Designing a minibinder against EspC

A tyrosine, with its broad ring and hydrogen-bonding tip, is the landmark at one end of a long, mostly helical site on EspC, an excreted virulence factor of the type VII ESX system from Pseudonocardiaceae. The target may be just one domain of that protein. Every structure and binding outcome here is computed, not measured.

Target sequence: MGEHGEEFGADLYKLLVVAKDNLPSVAAEYREAASKLGAVLSNLDGVLRRPDLFGGGSLGPVHAAWVALHADAAKFLSDTESSLTDTGEALAQAVNQYAETDHAAKVELDRLRQTVGEPVPDQR

Starting binder, 93 residues: SLKEQLKLVIEAIKILFPLKDHLRKKHDIKDMPPKQRKISRRARKRAKAAEKELKKGGGSDAKLLLMFVALVGDLPKVIAVFLAMFEAAKKKQ

The predicted pose of the binder on its target:
Amino acid sequence: MGEHGEEFGADLYKLLVVAKDNLPSVAAEYREAASKLGAVLSNLDGVLRRPDLFGGGSLGPVHAAWVALHADAAKFLSDTESSLTDTGEALAQAVNQYAETDHAAKVELDRLRQTVGEPVPDQR
Amino acid sequence: SLKEQLKLVIEAIKILFPLKDHLRKKHDIKDMPPKQRKISRRARKRAKAAEKELKKGGGSDAKLLLMFVALVGDLPKVIAVFLAMFEAAKKKQ
Repeated sequence: MGEHGEEFGADLYKLLVVAKDNLPSVAAEYREAASKLGAVLSNLDGVLRRPDLFGGGSLGPVHAAWVALHADAAKFLSDTESSLTDTGEALAQAVNQYAETDHAAKVELDRLRQTVGEPVPDQR
Repeated sequence: SLKEQLKLVIEAIKILFPLKDHLRKKHDIKDMPPKQRKISRRARKRAKAAEKELKKGGGSDAKLLLMFVALVGDLPKVIAVFLAMFEAAKKKQ
């Protein structure tokens, strides 16, 4: 039936919106979170650091634990941001490759891109 | 919000599976290799669990975050399975 291509075109359009708008927007949220965590670590390092006759050793393990915890959190956020960005690119590639193999779906996808809009993140 | 991020990834996974099945039927492609089936089954199971958690009003933010991270890890693998169907379709040529 000819309607199957049109139904898949709408699904491809939804996936393209996810790939080009939604996932990059969420990735930016994780990048901002990583930036904020870096600022907290810088402030905490200044607070926990002390010139000591006696206390340097006593703060060493606590300071090291805080640094390790924040490093793990920063890596988690950065890895998540990278995964979201890479997923968006792979998803867009998958949409484009499907459209190259399904003419009816491509026609409907292109129609939606023209009538509803080209999916882009909020860029200006 | 975290709930909206989780819904986004769940929806993407839910759209990909019908498209994969349609592509398989359209090009008369046999079953996927066992590794690809395991990836697909795991992603479906985890998306269903996450959807159920959201319907309960969403547990703790920590639980939702762990589910999100798991699905973000699954999504590229599901996309790779989808792309492998195109390679199989080209061979049916």

The landmark is the target's Tyr98, which shares the site with nonpolar residues such as Phe8, Leu15, Phe76, Leu84 and Leu91. The binder lays its first and third helices along this surface. Each round makes a swap in the best design so far, initially the starting binder.

Problem: Would the A12F variant be preferred over the starting binder for engaging the target?

Solution: No, the starting binder is predicted to bind better. Ala12, in the binder's first helix, only grazes the target's Leu15 and Val18. With phenylalanine there, no reliable bound arrangement emerges. The ring suits these greasy neighbors chemically, so its size is the likelier trouble.

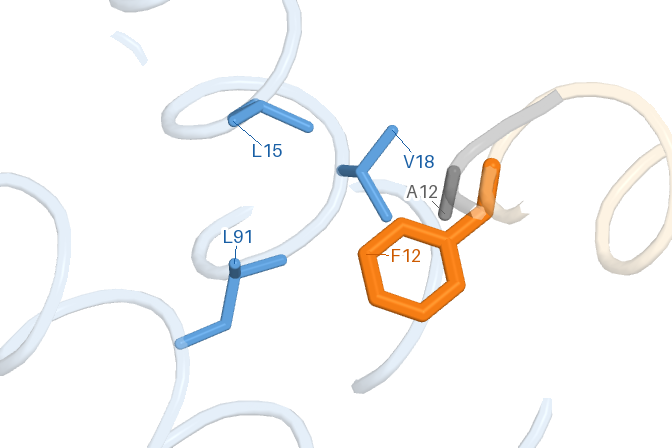
A12F near the target's Leu15, Val18 and Leu91, with the old side chain gray, the new one orange and target residues blue. Throughout, dashed lines are the polar contacts of just the one model drawn; only those that persist from model to model count as bonds in the text.

Problem: Would A12N change how the binder holds the target?

Solution: Yes, binding is predicted to weaken. The complex again cannot be modelled with confidence. Asparagine is much smaller than phenylalanine, but it still outgrows alanine and would bring a polar amide up against the target's Leu15 and Val18.

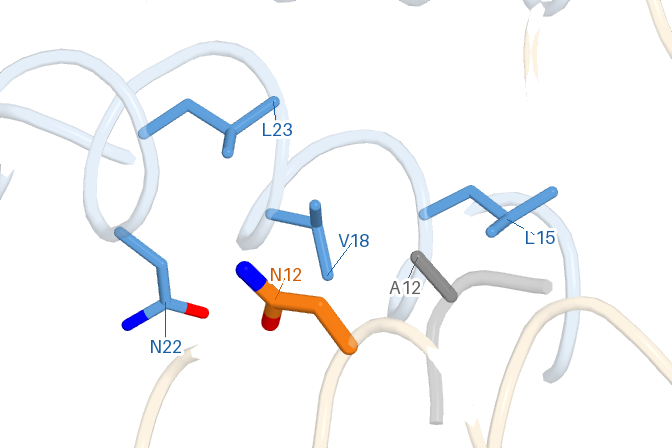
A12N with the target's Leu15, Val18, Asn22 and Leu23.

Problem: Does the I15S variant hold on to the target more tightly?

Solution: Seemingly not; its predicted grip loosens. The binder's Ile15, in the first helix, rests against the target's Asp11, Lys14 and Leu15. Serine leaves the binder's placement uncertain, probably because it offers too little carbon surface to cover the leucine and the stems of the charged residues.

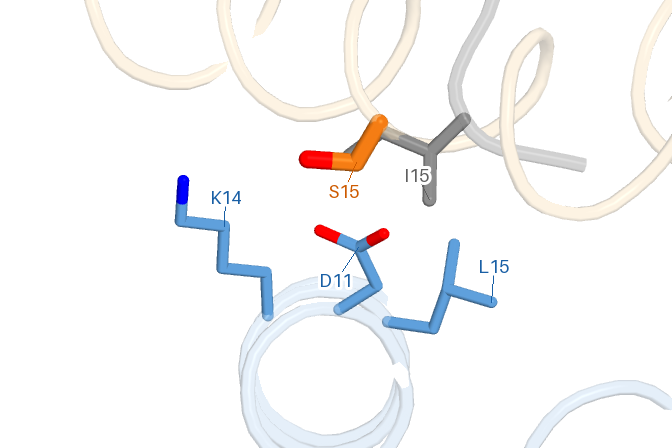
I15S with the target's Asp11, Lys14 and Leu15.

Problem: Would Q5T be preferred over the best design so far?

Solution: No, the unchanged binder is expected to bind better. Gln5, early in its first helix, lies against the target's Val26 and hydrogen-bonds to Glu29 and Tyr30. The threonine variant has no dependable docked structure. Threonine can form hydrogen bonds too, but it is probably too short to reach these partners.

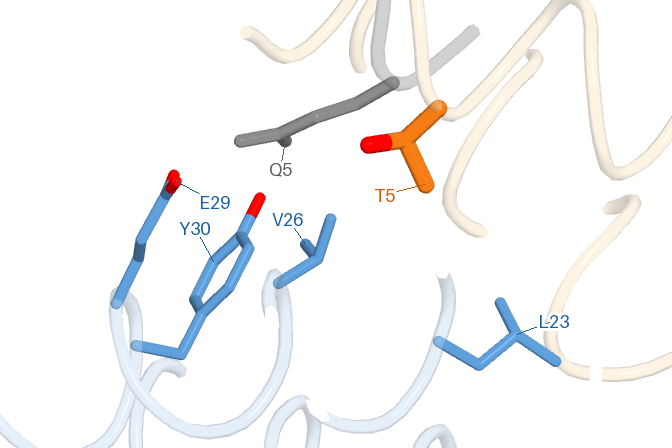
Q5T with the target's Val26, Glu29 and Tyr30.

Problem: Would A12Q leave the binder engaging the target any differently?

Solution: Yes, more weakly, according to the prediction. Alanine's light touch on the target's Leu15 and Val18 gives way to another uncertain complex. Aromatic, short polar and flexible polar replacements all fare worse, which suggests that binder position 12 has little room to spare.

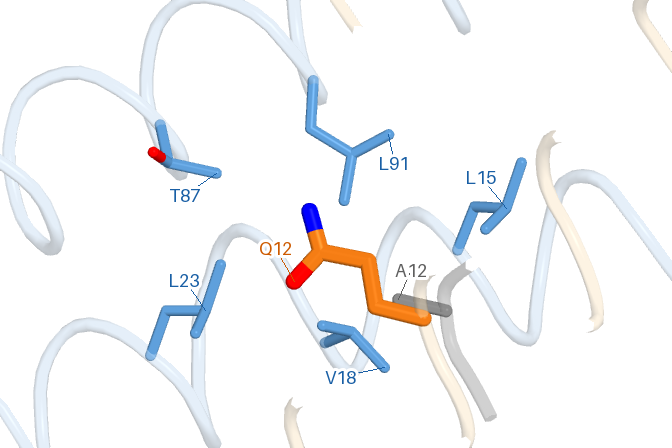
A12Q with the target's Leu15, Val18 and Leu91.

Problem: Does I79S give the binder a tighter hold?

Solution: Seemingly not; the computed grip stays similar, and the swap is not kept. Ile79, in the binder's third helix, sits against the target's Ala90 and Leu91, while serine reaches only Ala90. The binder's Leu16 also loses touch with the target's Leu15. This packing apparently contributes less than its hydrophobic character would suggest.

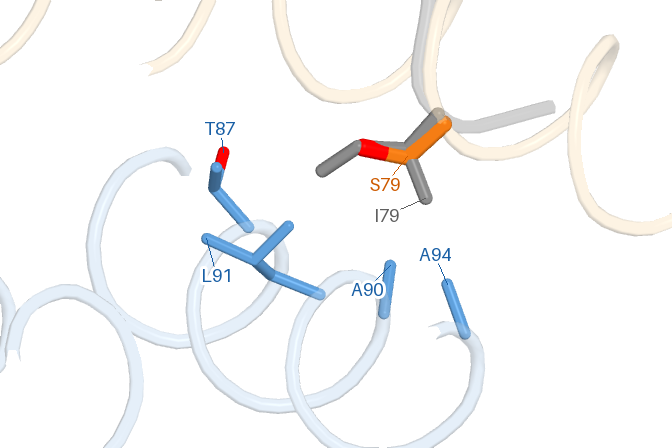
I79S with the target's Ala90 and Leu91.

Problem: Would the I79W variant be favored over the best design so far?

Solution: No, the isoleucine version is predicted to bind better. Tryptophan yields no trustworthy model of the complex. The space over the target's Ala90 and Leu91 accepts a smaller side chain but seems unable to hold a rigid double ring.

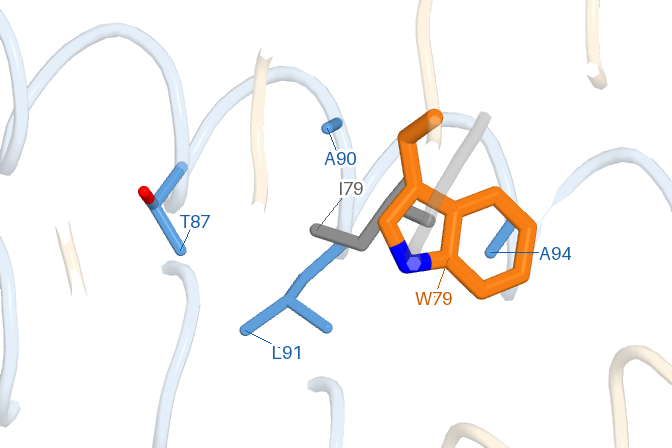
I79W with the target's Thr87, Ala90, Leu91 and Ala94.

Problem: Would L19Q make a difference to binding?

Solution: Yes, the binder is expected to bind more weakly. Leu19, in its first helix, leans on the target's Phe8 and Asp11, whereas the glutamine variant cannot be placed reliably. The side chains are similar in size, so the likely cost is putting a polar amide where a nonpolar surface met the Phe8 ring.

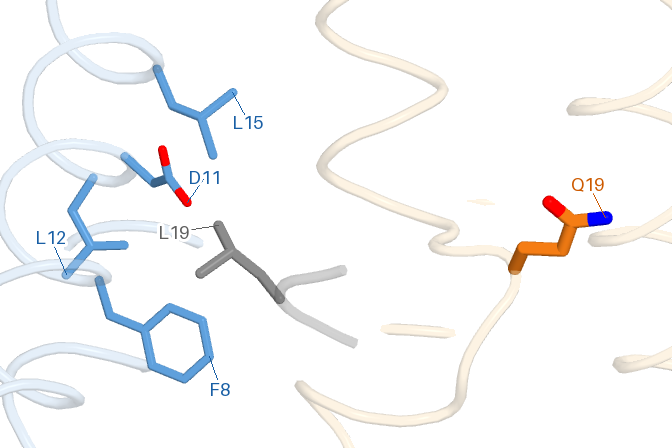
L19Q, laid onto the earlier design's pose, with the target's Phe8, Asp11, Leu12 and Leu15.

Problem: Does the P76R variant grip the target more tightly?

Solution: Seemingly yes, and the predicted gain is large. Pro76, in the binder's third helix, only brushes the target's Thr87. Arginine lies along the target's Asp86 and forms a salt bridge with it. Elsewhere, the binder's His22 gains a hydrogen bond to the target's Tyr98, and its Leu65 meets the target's Tyr30. The charge pairing probably helps, as may removing a proline, which tends to distort helices. P76R is carried forward in the best design so far.

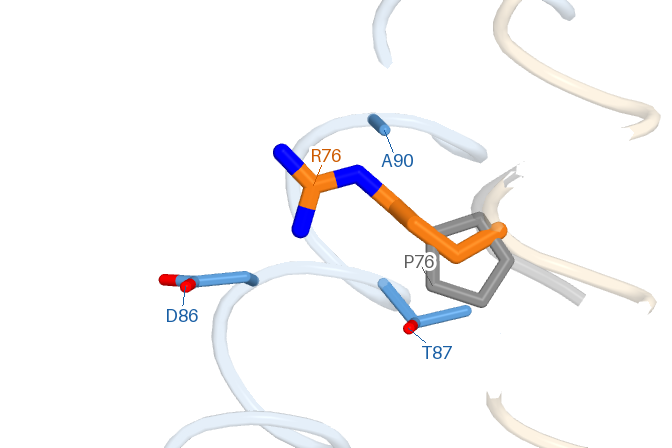
P76R with the target's Asp86, Thr87 and Ala90.

Problem: Would H22F be preferred over the best design so far?

Solution: No, the histidine version is predicted to bind better. His22, in the binder's first helix, touches the target's Phe8 and hydrogen-bonds to Tyr98. Phenylalanine keeps the Phe8 contact but cannot make that bond. The binder's Phe68 newly reaches the target's Val26, apparently without making up for the loss of the polar ring.

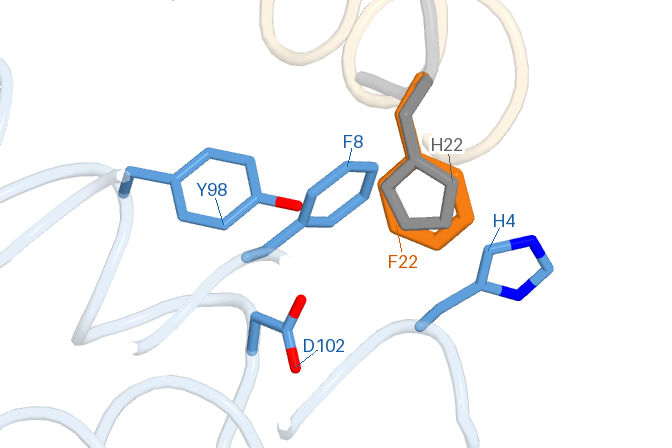
H22F with the target's Phe8, Tyr98 and Asp102.

Problem: Would I15T alter the binder's hold on the target?

Solution: No, predicted binding is essentially unchanged, and Ile15 stays. Threonine loses the contact with the target's Lys14 but keeps Asp11 and Leu15. Unlike serine, it shares isoleucine's branching near the backbone, and its methyl group may provide enough packing. Serine was tried before P76R, however, so the comparison is imperfect.

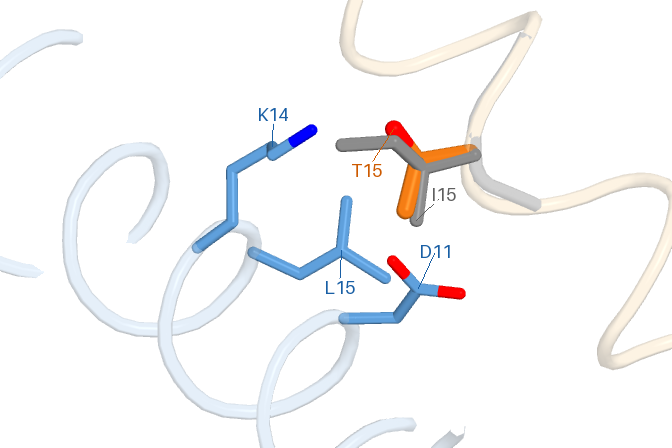
I15T with the target's Asp11, Lys14 and Leu15.

Problem: Does the F86L variant hold the target more firmly?

Solution: Seemingly yes; its predicted grip tightens. Phe86, late in the binder's third helix, contacts the target's Gln97, Tyr98 and Thr101. Leucine keeps Gln97 and Tyr98, and the binder's Lys90 gains a salt bridge with the target's Glu100. The smaller side chain may let this end of the helix settle better. The hydrogen bond from the binder's His22 to the target's Tyr98 disappears, so that bond alone may not explain the H22F result. F86L joins P76R in the best design so far.

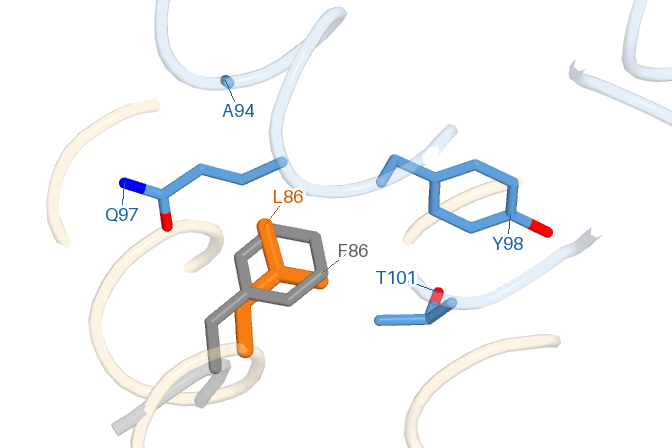
F86L with the target's Gln97, Tyr98 and Thr101.

Problem: Would the L8A variant be preferred for engaging the target?

Solution: No, the best design so far is computed to bind better. Leu8, in the binder's first helix, covers the target's Val18 and Asn22; alanine reaches only Asn22. The binder's Ala12 now meets Val18, but its Gln5 loses the hydrogen bond to the target's Tyr30 and its Val72 leaves the target's Ser83. Leucine's bulk seems to help seat the surrounding interface.

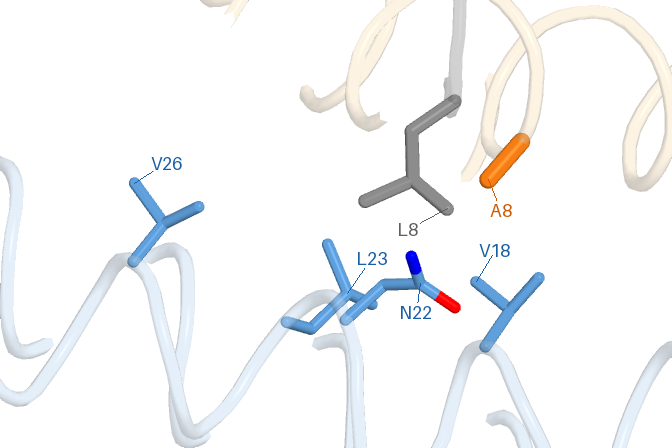
L8A with the target's Val18, Asn22, Leu23 and Val26.

Problem: Would V69L leave the binder holding the target any differently?

Solution: Yes, more weakly in the prediction. Val69, in the binder's third helix, rests on the target's Phe76, as does leucine. However, the binder's Gln5 and Leu65 lose their contacts with the target's Tyr30, and its Val72 parts from Ser83. The longer side chain may nudge the binder out of position.

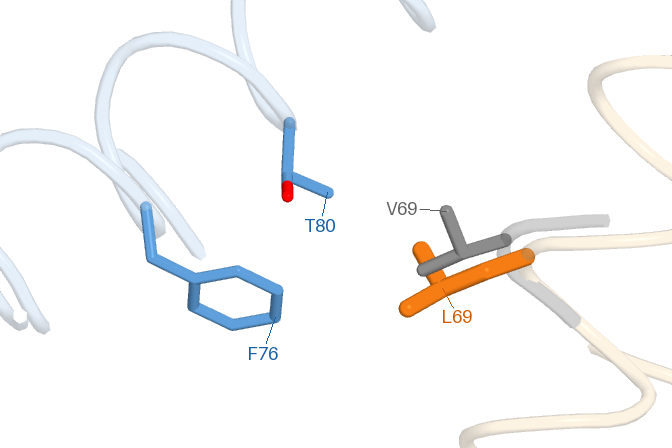
V69L with the target's Phe76 and Thr80.

Problem: Does F82L tighten the binder's grip?

Solution: Seemingly not; the modelled grip stays similar, so Phe82 remains. This third-helix residue lies against the target's Ala94 and Tyr98, and leucine keeps only Tyr98. Meanwhile the binder's Leu19 gains contact with the target's Leu12 and a backbone hydrogen bond with Tyr98, and its His22 bonds to the target's Asp102. These gains may offset the lost packing.

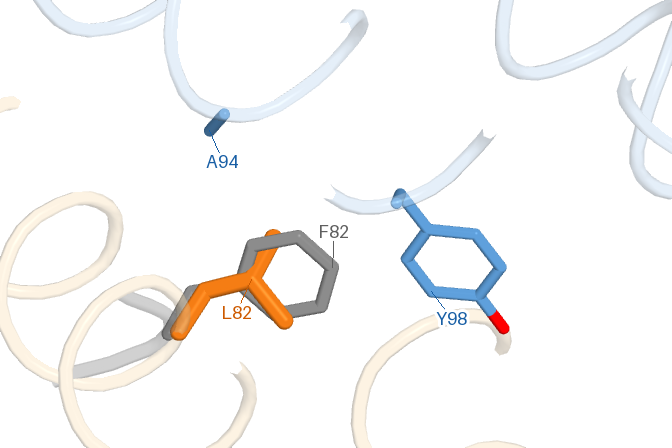
F82L with the target's Ala94 and Tyr98.

Problem: Would F82Y be favored over the best design so far?

Solution: No, the phenylalanine version is predicted to bind better. Tyrosine touches the same target residues, Ala94 and Tyr98, so the contacts do not explain the drop. Since nonpolar leucine is tolerated, one possibility is that the added hydroxyl is awkward to bury.

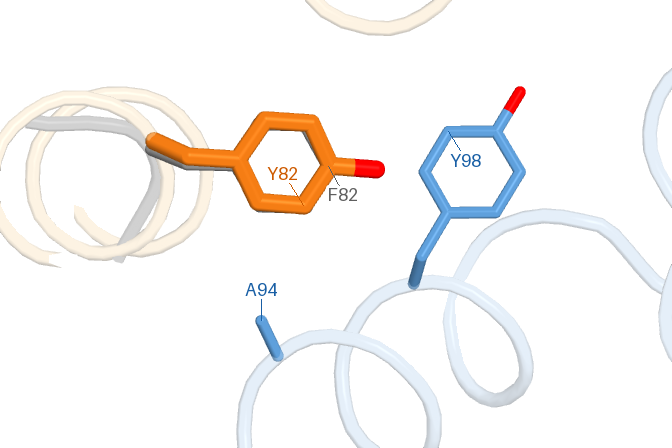
F82Y with the target's Ala94 and Tyr98.

Problem: Would L83I change how strongly the binder engages the target?

Solution: No, essentially no change is predicted, and Leu83 is retained. Both isomers reach from the binder's third helix to the target's Gln93 and Ala94. The salt bridge between the binder's Lys90 and the target's Glu100 vanishes without evident cost, so it is probably not the whole reason F86L helps.

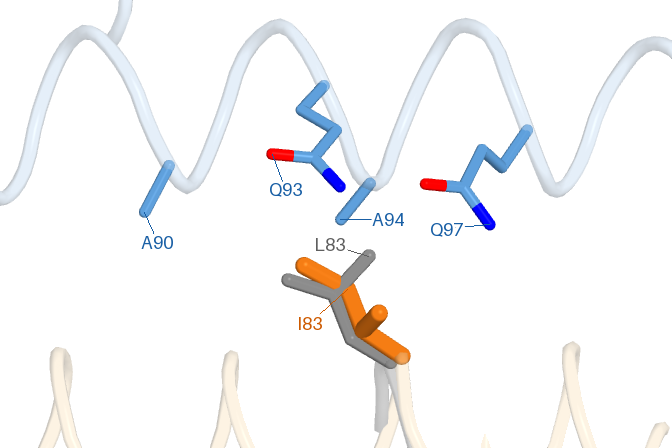
L83I with the target's Gln93, Ala94 and Gln97.

Problem: Does the L8M variant cling to the target more tightly?

Solution: Seemingly not; the expected grip is about the same, and Leu8 stays. Methionine preserves the contacts with the target's Val18 and Asn22 and extends to Leu23, while the binder's Ala12 also meets Val18. Set beside L8A, this suggests that the position needs nonpolar bulk but gains little from extra reach.

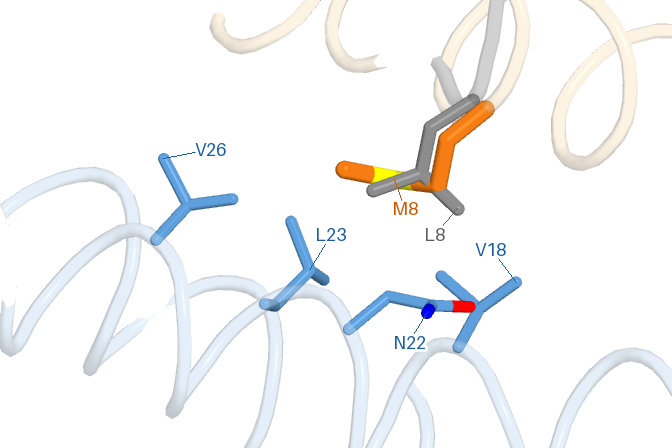
L8M with the target's Val18, Asn22 and Leu23.

Problem: Would the V69W variant be preferred over the best design so far?

Solution: No, the valine version is predicted to bind better. Tryptophan keeps the contact with the target's Phe76 and spreads onto Asp79 and Thr80, so lost contacts do not account for the result. As with leucine, a side chain larger than valine seems to fit less comfortably.

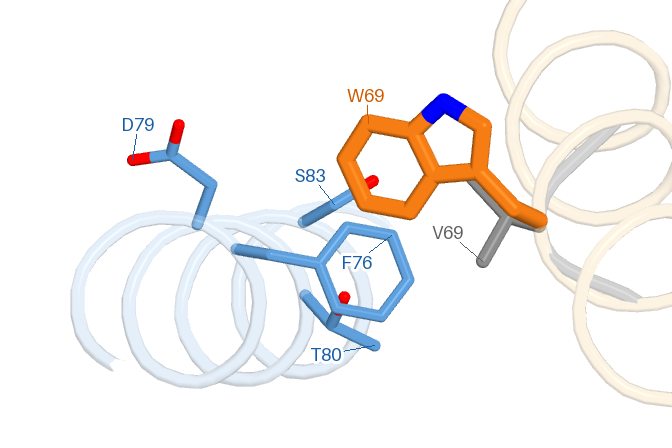
V69W with the target's Phe76, Asp79 and Thr80.

The best design overall carries P76R+F86L. It is predicted to bind far better than the starting binder, with a confidently modelled interface.

Final sequence: SLKEQLKLVIEAIKILFPLKDHLRKKHDIKDMPPKQRKISRRARKRAKAAEKELKKGGGSDAKLLLMFVALVGDLRKVIAVFLAMLEAAKKKQ

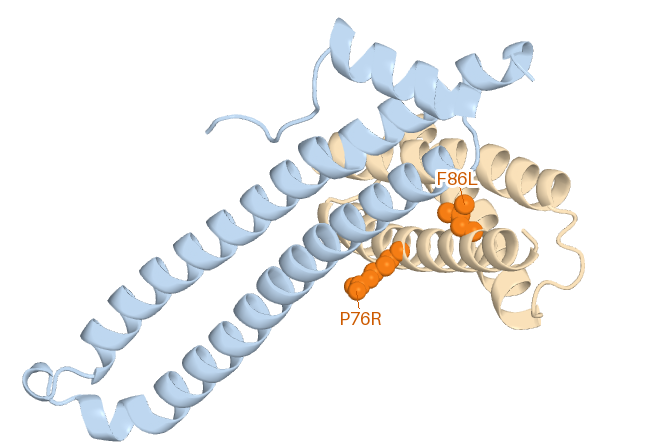
The final complex, with the target pale blue, the binder pale orange and the side chains that differ from the start as orange spheres.

Against this target, the predictions favor a largely nonpolar face on two helices, supported by well-placed polar side chains. On the binder's first helix, they favor glutamine at 5 for the target's Glu29 and Tyr30, leucine or methionine at 8 over Val18, and a small alanine at 12. Position 15 takes isoleucine or threonine against the target's Leu15, while leucine at 19 and histidine at 22 suit its Phe8.

On the binder's third helix, the largest predicted gain comes from replacing proline at 76 with arginine, opposite the target's Asp86. Compact valine is favored at 69 against the target's Phe76. Beside the target's Tyr98, position 82 accepts phenylalanine or leucine, and 86 does better with leucine than phenylalanine. Position 79 tolerates serine, and 83 tolerates isoleucine.

The predictions argue against added bulk at binder positions 12, 69 and 79, and against cutting back to threonine at 5, alanine at 8 or serine at 15. They also disfavor glutamine at 19, phenylalanine at 22 and tyrosine at 82. Side chains that fit the available space and match their neighbors' chemistry appear to matter more here than extra contact.